# A nanobody against a bacterial VRR-NUC domain

The nanobody covers a surface of this bacterial VRR-NUC domain-containing protein made of a short strand, neighbouring loops and helices, including the long helix at the C-terminus. CDR3 lies along the strand, while CDR2 and the framework meet the helix's far end and nearby loops.

Target sequence: MLESKIEAKVTEYAKKQGLLVYKFTSPNNKGVPDRIFIYKGNVFFIEFKSARGRFSKLQKFTIEQIKNNSIAVYTVRNVQHGIRIIKNYVDREKLY

Starting nanobody: QVQLQESGGGLVQPGGSLRLSCAASGLTGRIFAASWYRQAPGKERELVATTNALRGTTQYADSVKGRFTISRDNAKNTVSLQMNSLKPEDTAVYYCNLGAHERDGSEMYWGQGTQVTVSS

Backbone model:
């Protein structure tokens, strides 16, 4: 499945669950993850890749910096994986 | 590969106690979140306890509040669920779920499950 189709389906699911989802860009750093997800005090990123997609050096460095600041960056290579991540956040917030 | 294995399940009488443990092997990064789910026969999987180091909060399902305690041992990369005053309604397969910051990105992992049976 094309990377863009994976991204579209996961984004659609997340929005239906009530998450805010934005395309994420940084003018000074092209290595930032594809999308930011916001849900009830949780902030995380997803980088979408095809099954065999590779990371650039700048992407690897940027993802490491974000993780070192305690923000999750998930790599999603298929729709079901992305949906499982979103569902986990939704499930955890049901206890509030 | 990361593998999660639950242990500590078994058969116990009502009012008894069990301590579940979840051990992660092959983990290259740090755990930032931990949860316990359970699934009884014919029912949907439900979240019973969750903790997130960044939010500094631990939450429990109403059905287990005051009886169950989730804890973490960061040095051993383990998560535990202390279950006291067990009831027949607590009978289920218990699963751990861990969120971790790995070298190649963040990931959520599920264990294989451990059976807890509360019966007289």
């Amino acid at each position: 499945m094309l990377e863009s189709k994976i991204e579209a389906k996961v984004t659609e699911y997340a929005k239906k669950q009530g998450l805010l989802v934005y395309k994420f860009t940084s003018p000074n750093n092209k290595g930032v993850p594809d999308r930011i997800f916001i849900y009830k005090g949780n902030v995380f990123f997803i980088e979408f890749k095809s099954a065999r997609g590779r990371f650039s050096k700048l992407q690897k460095f940027t993802i490491e910096q974000i993780k070192n600041n305690s923000i999750a960056v998930y790599t999603v290579r298929n729709v079901q994986h992305g949906i499982r991540i979103i569902k986990n956040y939704v499930d955890r917030e049901k206890l509030y | 590969q990361v593998q999660l294995q639950e242990s500590g399940g078994g058969l116990v009488q009502p009012g008894g106690s069990l301590r579940l443990s979840c051990a992660a092997s092959g983990l290259t990064g740090r755990i930032f979140a931990a949860s316990w789910y359970r699934q009884a026969p014919g029912k949907e999987r439900e979240l019973v306890a969750t903790t997130n180091a960044l939010r500094g909060t631990t939450q429990y399902a109403d059905s287990v509040k005051g009886r169950f305690t989730i804890s973490r041992d960061n040095a051993k990369n383990t998560v535990s669920l202390q279950m006291n005053s067990l009831k027949p309604e607590d009978t289920a397969v218990y699963y751990c779920n861990l969120g971790a910051h790995e070298r190649d990105g963040s990931e959520m992992y599920w264990g294989q499950g451990t059976q807890v049976t509360v019966s007289s």

Numbering is sequential along each chain, with no antibody scheme. Nothing here has been assayed: the structures and all effects on binding are computed. Each candidate is compared with the parent sequence, the best design up to that point.

## CDR3 along the strand

The first candidate is Arg103→Glu/Gly105→Pro/Glu107→Ala. In the parent, the Arg103 backbone hydrogen-bonds to target Lys67, Gly105 grazes Ile63, Lys67 and Val73, and Glu107 hydrogen-bonds to His81. The predicted outcome is a large loss of binding. No reliable pose emerges, so the cause is unresolved.

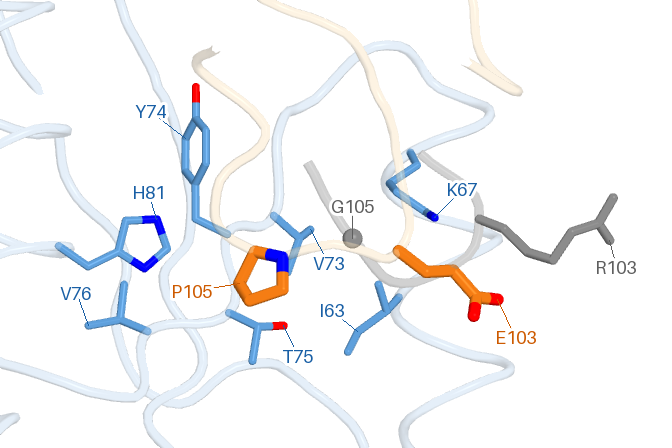
Arg103→Glu and Gly105→Pro laid onto the parent's pose near target Lys67 and Val73, with old side chains gray, new ones orange and target residues blue. Only one of the repeated predictions is pictured each time, with dashes for its possible hydrogen bonds; a bond that most other predictions lack is treated as absent in the text.

Next is Asp104→Arg/Ser106→Ile/Met108→Tyr. Asp104 brushes target Lys67 and Thr75, and Met108 rests on Tyr74, Asn88 and Tyr89. Ser106 lies against Ala72, Val73 and Tyr74, bonding to the Val73 backbone through both its own backbone and its hydroxyl. The prediction flags a large affinity loss. The complex is too uncertain to blame any one change.

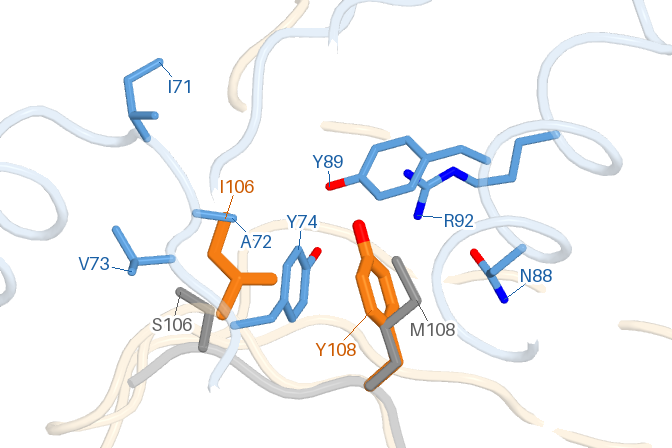
Ser106→Ile and Met108→Tyr laid onto the parent's pose near target Val73, Tyr74 and Tyr89.

Glu102→Gly/Ser106→Val/Glu107→Val alters the same serine, the partner of target His81, and Glu102, whose backbone bonds to Lys67. This candidate is expected to lose affinity. It also lacks a trustworthy pose.

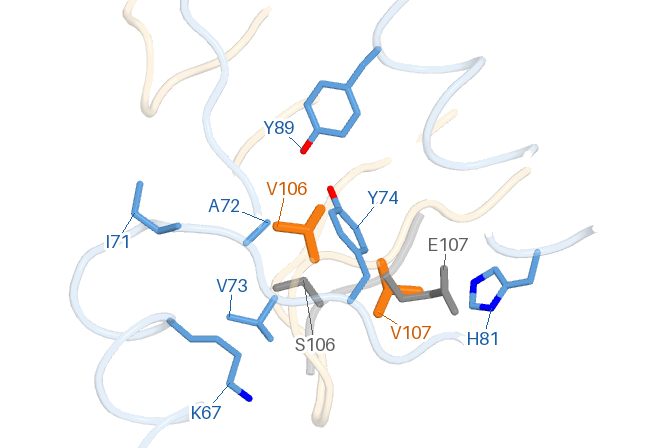
Ser106→Val and Glu107→Val laid onto the parent's pose near target Val73 and His81.

Ser106→Val alone replaces the hydroxyl that bonds to target Val73 with a branched, nonpolar side chain. Its predicted binding falls far below the parent's. Without a dependable pose I can only infer that this loop arrangement relies on the serine's size or hydrogen bond.

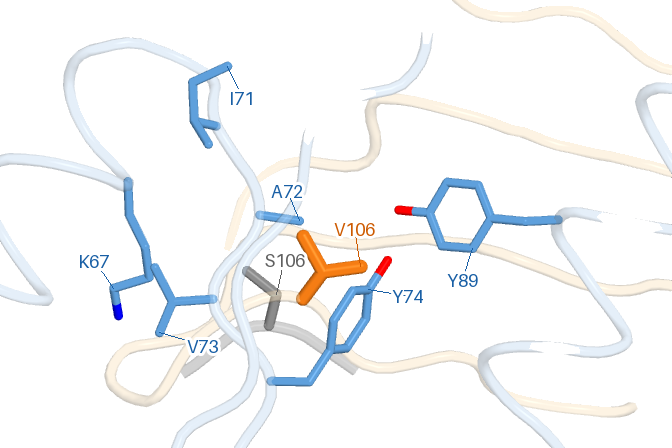
Ser106→Val laid onto the parent's pose beside target Ala72, Val73 and Tyr74.

## Around the target's loops

His101→Tyr enlarges a ring that rests on target Ala72. Binding is predicted to stay about the same. Tyrosine spreads over Lys67, Ser70, Ile71 and Ala72 and bonds to the Ser70 backbone. Binder Arg30 and Thr50 pick up contacts, but Arg103 loses its bond to Lys67, perhaps offsetting them.

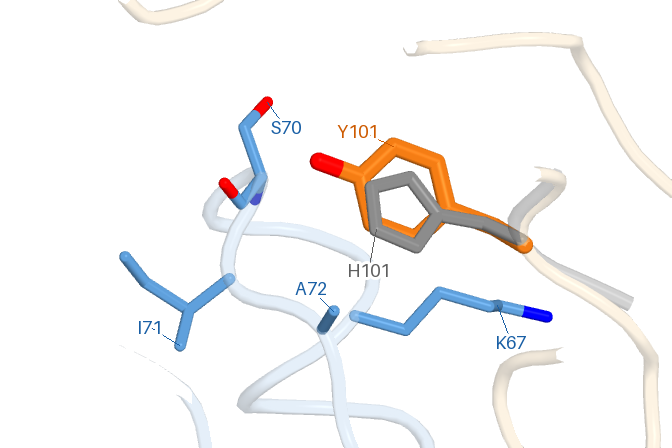
His101→Tyr with target Lys67, Ser70, Ile71 and Ala72.

Leu54→Phe changes a CDR2 residue lying against target Ser70. In the modelled complex, it binds about as favorably as the parent. The ring sits on Asn42 instead, apparently an even trade. The starting sequence remains the parent.

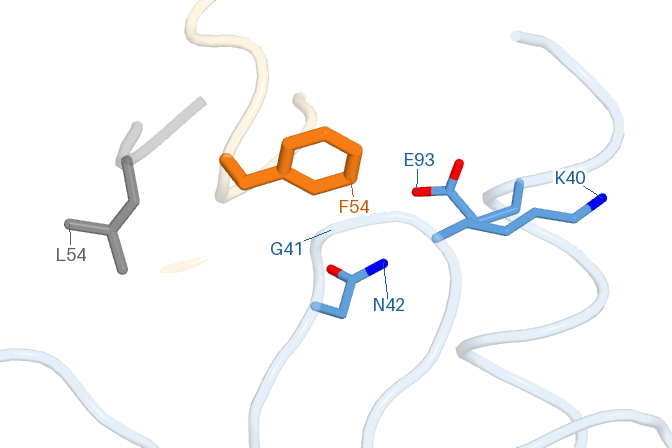
Leu54→Phe near target Asn42, with the old binder laid onto the new pose.

## Facing the C-terminal helix

Gly99→Asp adds a side chain at a CDR3 position with no steady target contact. The predicted outcome is a gain in binding, and this becomes the parent sequence. The carboxylate hydrogen-bonds to target Tyr74 and forms a salt bridge with Arg92, plausibly tying the nanobody to both strand and helix. Binder Met108 shifts from Tyr74 and Tyr89 to Ile85, and Thr57 reaches Tyr96.

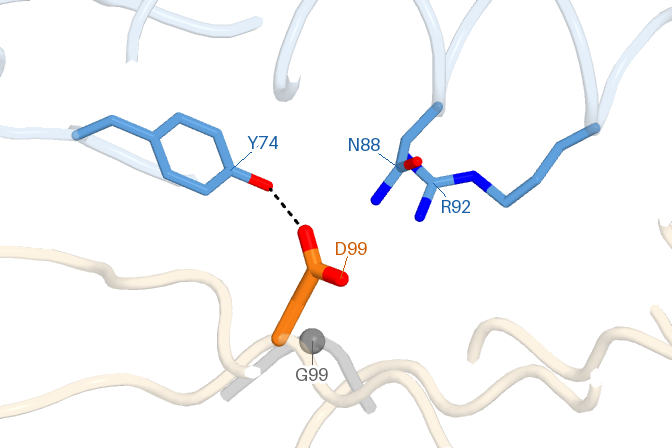
Gly99→Asp with target Tyr74, Asn88 and Arg92.

Ala33→Ile enlarges a CDR1 residue that only skims target Arg92. The prediction flags an affinity gain, so it joins Asp99 in the parent. Isoleucine packs against Tyr89 and Arg92, probably filling space that alanine leaves open. An aromatic ring and an arginine's aliphatic stem both suit a hydrophobic neighbour.

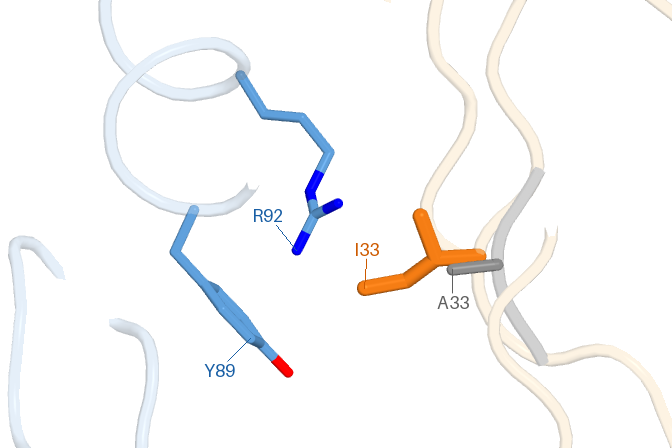
Ala33→Ile with target Tyr89 and Arg92.

## CDR2 and the strand edge

Leu54→Gln/Arg55→Leu/Ser106→Trp changes the contact with target Ser70, the serine at Val73, and Arg55. That arginine bonds to the Lys40 backbone, pairs with Glu93 and lies on Asn42 and Tyr96. The candidate is expected to lose much affinity. Gln54 makes only glancing contact, and Leu55 touches Gly41 and Asn42 without the polar links. Trp106 covers more surface but lacks the hydroxyl bond. Several contacts shift elsewhere, so blame is hard to assign.

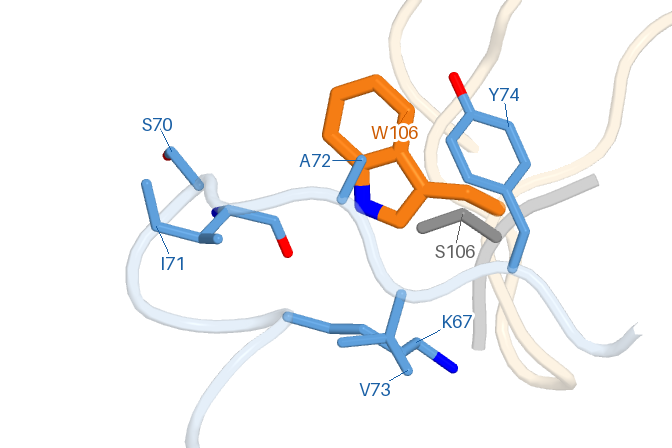
Ser106→Trp with target Lys67 and Ser70 through Tyr74.

Ser106→Trp alone isolates the change beside target Val73. Its computed binding sits far below the parent's. The backbone pairing survives, but the hydroxyl bond goes, as do binder Phe32's contact with Ala72 and the bonds from Tyr37 to Asp91 and Glu107 to His81. The bulky ring probably unseats its neighbours, which could also explain the previous result.

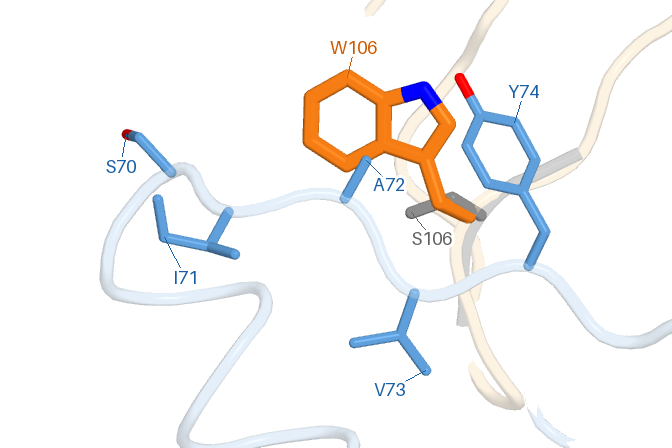
Ser106→Trp with target Ser70 through Tyr74.

Arg55→Phe removes the links to target Lys40 and Glu93. Binding is predicted to be essentially unchanged, and the parent stays. Phenylalanine only grazes Gly41 and Asn42, suggesting that this salt bridge contributes little, as is common where water competes for the charges.

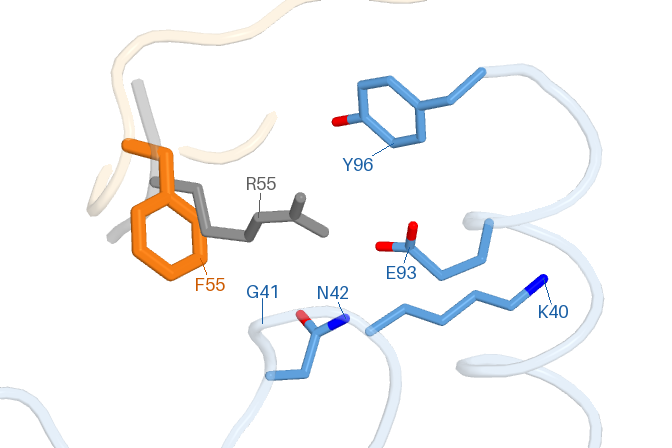
Arg55→Phe near target Lys40, Asn42 and Glu93.

Ser106→Val again replaces the serine at target Val73, now alongside Ile33 and Asp99. In the model it binds far less favorably than the parent. Valine keeps the packing and backbone pairing but cannot supply the side-chain bond, and the Tyr37 and Glu107 bonds to Asp91 and His81 disappear. Pressed against this strand, position 106 seems to need a small polar group.

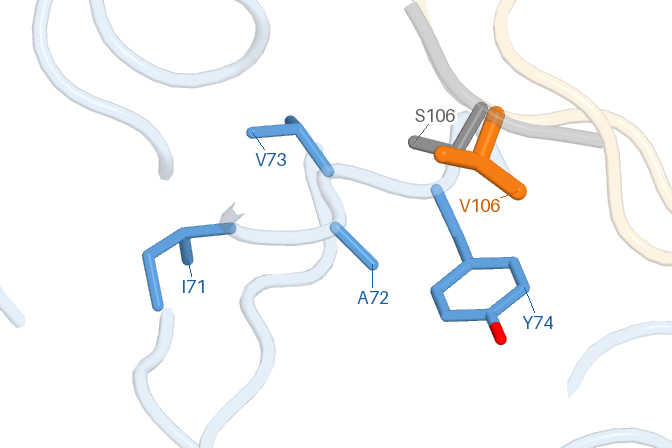
Ser106→Val with target Ile71 through Tyr74.

## From the base of CDR3 to its tip

Asp104→Ser changes a residue that merely brushes target Ile63 and Thr75. The predicted outcome is no real change, so the parent stands. Serine is just as peripheral, and binder Glu107 loses its His81 bond at little apparent cost.

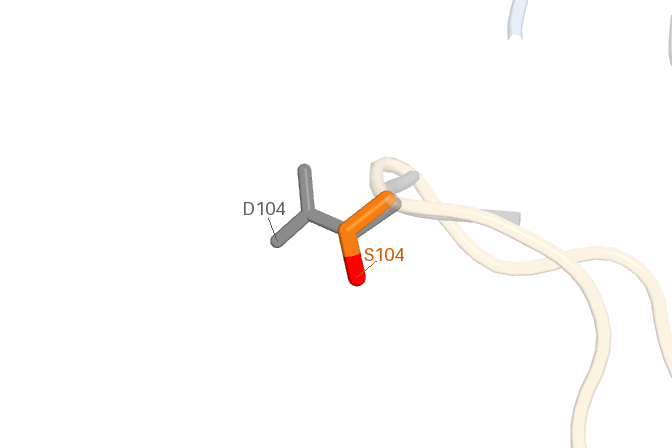
Asp104→Ser, with no target residue close enough to draw.

Asn97→Arg lengthens a side chain that hydrogen-bonds to target Asn88. The prediction flags a large affinity loss. Arginine still bonds to Asn88 but brings its charge close to Arg84, and binder Tyr37 loses its bond to Asp91. Repulsion, perhaps with crowding, is the likely reason.

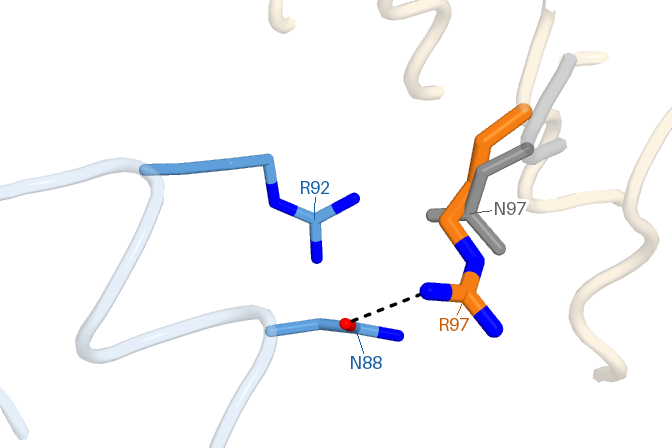
Asn97→Arg with target Asn88 and Arg92.

Glu102→Gly/Gly105→Tyr/Ser106→Val changes the residue bonded to target Lys67, the glycine skimming Ile63, and the serine paired with Val73. This candidate is expected to gain affinity, and all three changes enter the parent. Tyr105 packs on Phe55 and hydrogen-bonds to Glu64, while Gly102 hardly touches Lys67. Val106 leaves the strand and bonds to His81 through its backbone. Binder His101 now bonds to the Val73 backbone, and Glu107 trades His81 for a salt bridge with Lys67. The loop appears to have rearranged, which would explain why valine is tolerated here, though no single change can take the credit.

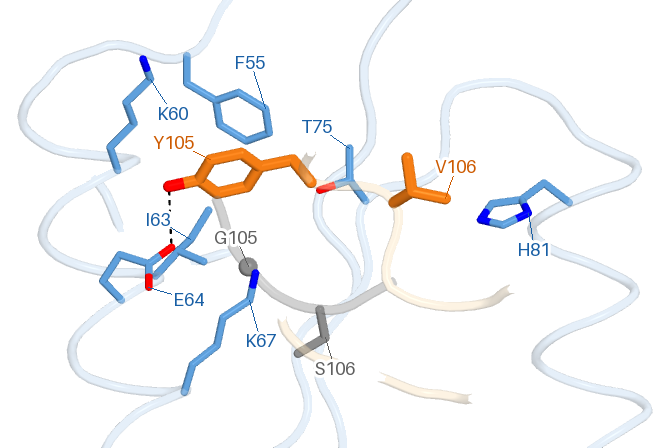
Gly105→Tyr and Ser106→Val near target Phe55, Glu64 and His81, with the old binder laid onto the new pose.

Phe32→Tyr/Gly102→Val/Tyr105→Arg alters the ring on target Ala72 and Tyr74, the glycine near Lys67, and the tyrosine on Phe55 and Glu64. Predicted binding lands far below the parent's. Tyr32 bonds to the Lys67 backbone, Val102 has no steady contact, and Arg105 lies on Thr75, near the like charge of Arg77. Binder Val106 returns to the strand and His101 lets go of Val73, so the changes together seem to undo the rearrangement.

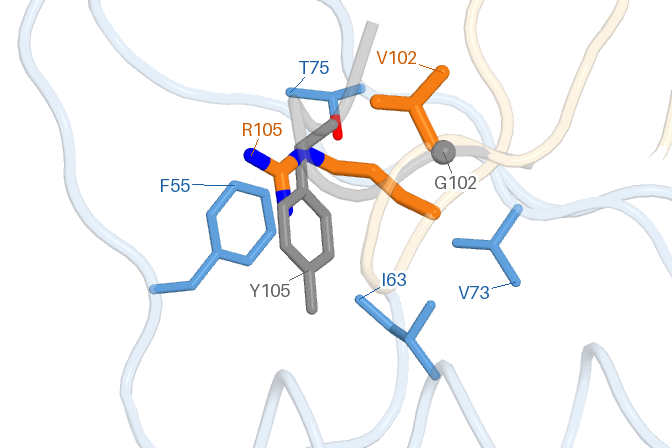
Tyr105→Arg and Gly102→Val near target Phe55, Val73 and Thr75, with the old binder laid onto the new pose.

In Asn52→Leu/Gln59→Ile/Glu107→Tyr, the original Asn52 grazes target Asn42 and Gln59 rests on Leu95 and Tyr96. Glu107 lies along Val73 and Tyr74, pairs with Lys67 and hydrogen-bonds to Thr75. The changes are predicted to weaken binding greatly. No credible pose results; losing the glutamate's network is a plausible but untested cause.

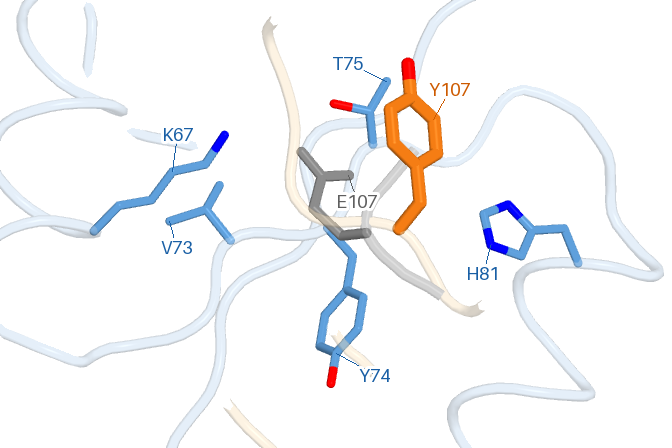
Glu107→Tyr with target Lys67, Val73, Tyr74 and Thr75.

## The whole interface

The best design carries Ala33→Ile/Gly99→Asp/Glu102→Gly/Gly105→Tyr/Ser106→Val. It is predicted to bind far better than the start, with a confidently modelled interface.

Final sequence: QVQLQESGGGLVQPGGSLRLSCAASGLTGRIFIASWYRQAPGKERELVATTNALRGTTQYADSVKGRFTISRDNAKNTVSLQMNSLKPEDTAVYYCNLDAHGRDYVEMYWGQGTQVTVSS

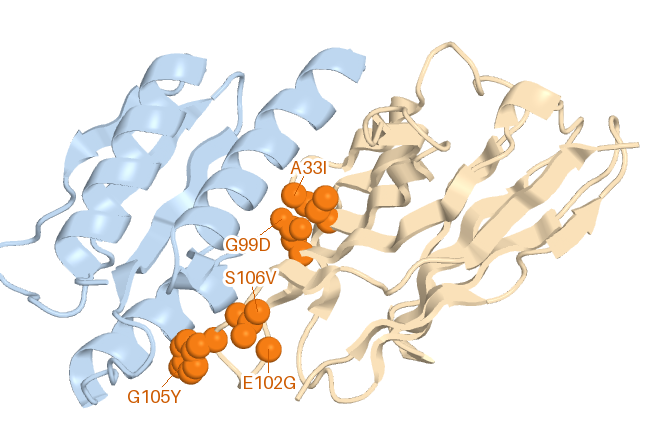
The final complex, target pale blue and binder pale orange, with side chains that differ from the start as orange spheres.

The predictions favor a binder that engages both the strand and the C-terminal helix. The clearest preferences are an acid at binder position 99, near target Tyr74 and Arg92, and a branched hydrophobe at 33, against Tyr89 and Arg92. Binder Phe32, Tyr37, Leu47, Gln59 and Met108 surround these contacts, though none is tested alone.

In CDR3, the predictions favor Gly102, Tyr105 and Val106 as a set, with the tyrosine reaching target Phe55 and Glu64, and binder Glu107 engaging Lys67 and Thr75. Wherever position 106 stays against the strand, serine is preferred to valine or tryptophan. Position 97 prefers its neutral amide to arginine, and positive charge near target Arg84, and possibly Arg77, is best avoided. The single changes at binder positions 54, 55, 101 and 104 offer no predicted advantage, even where they add contacts.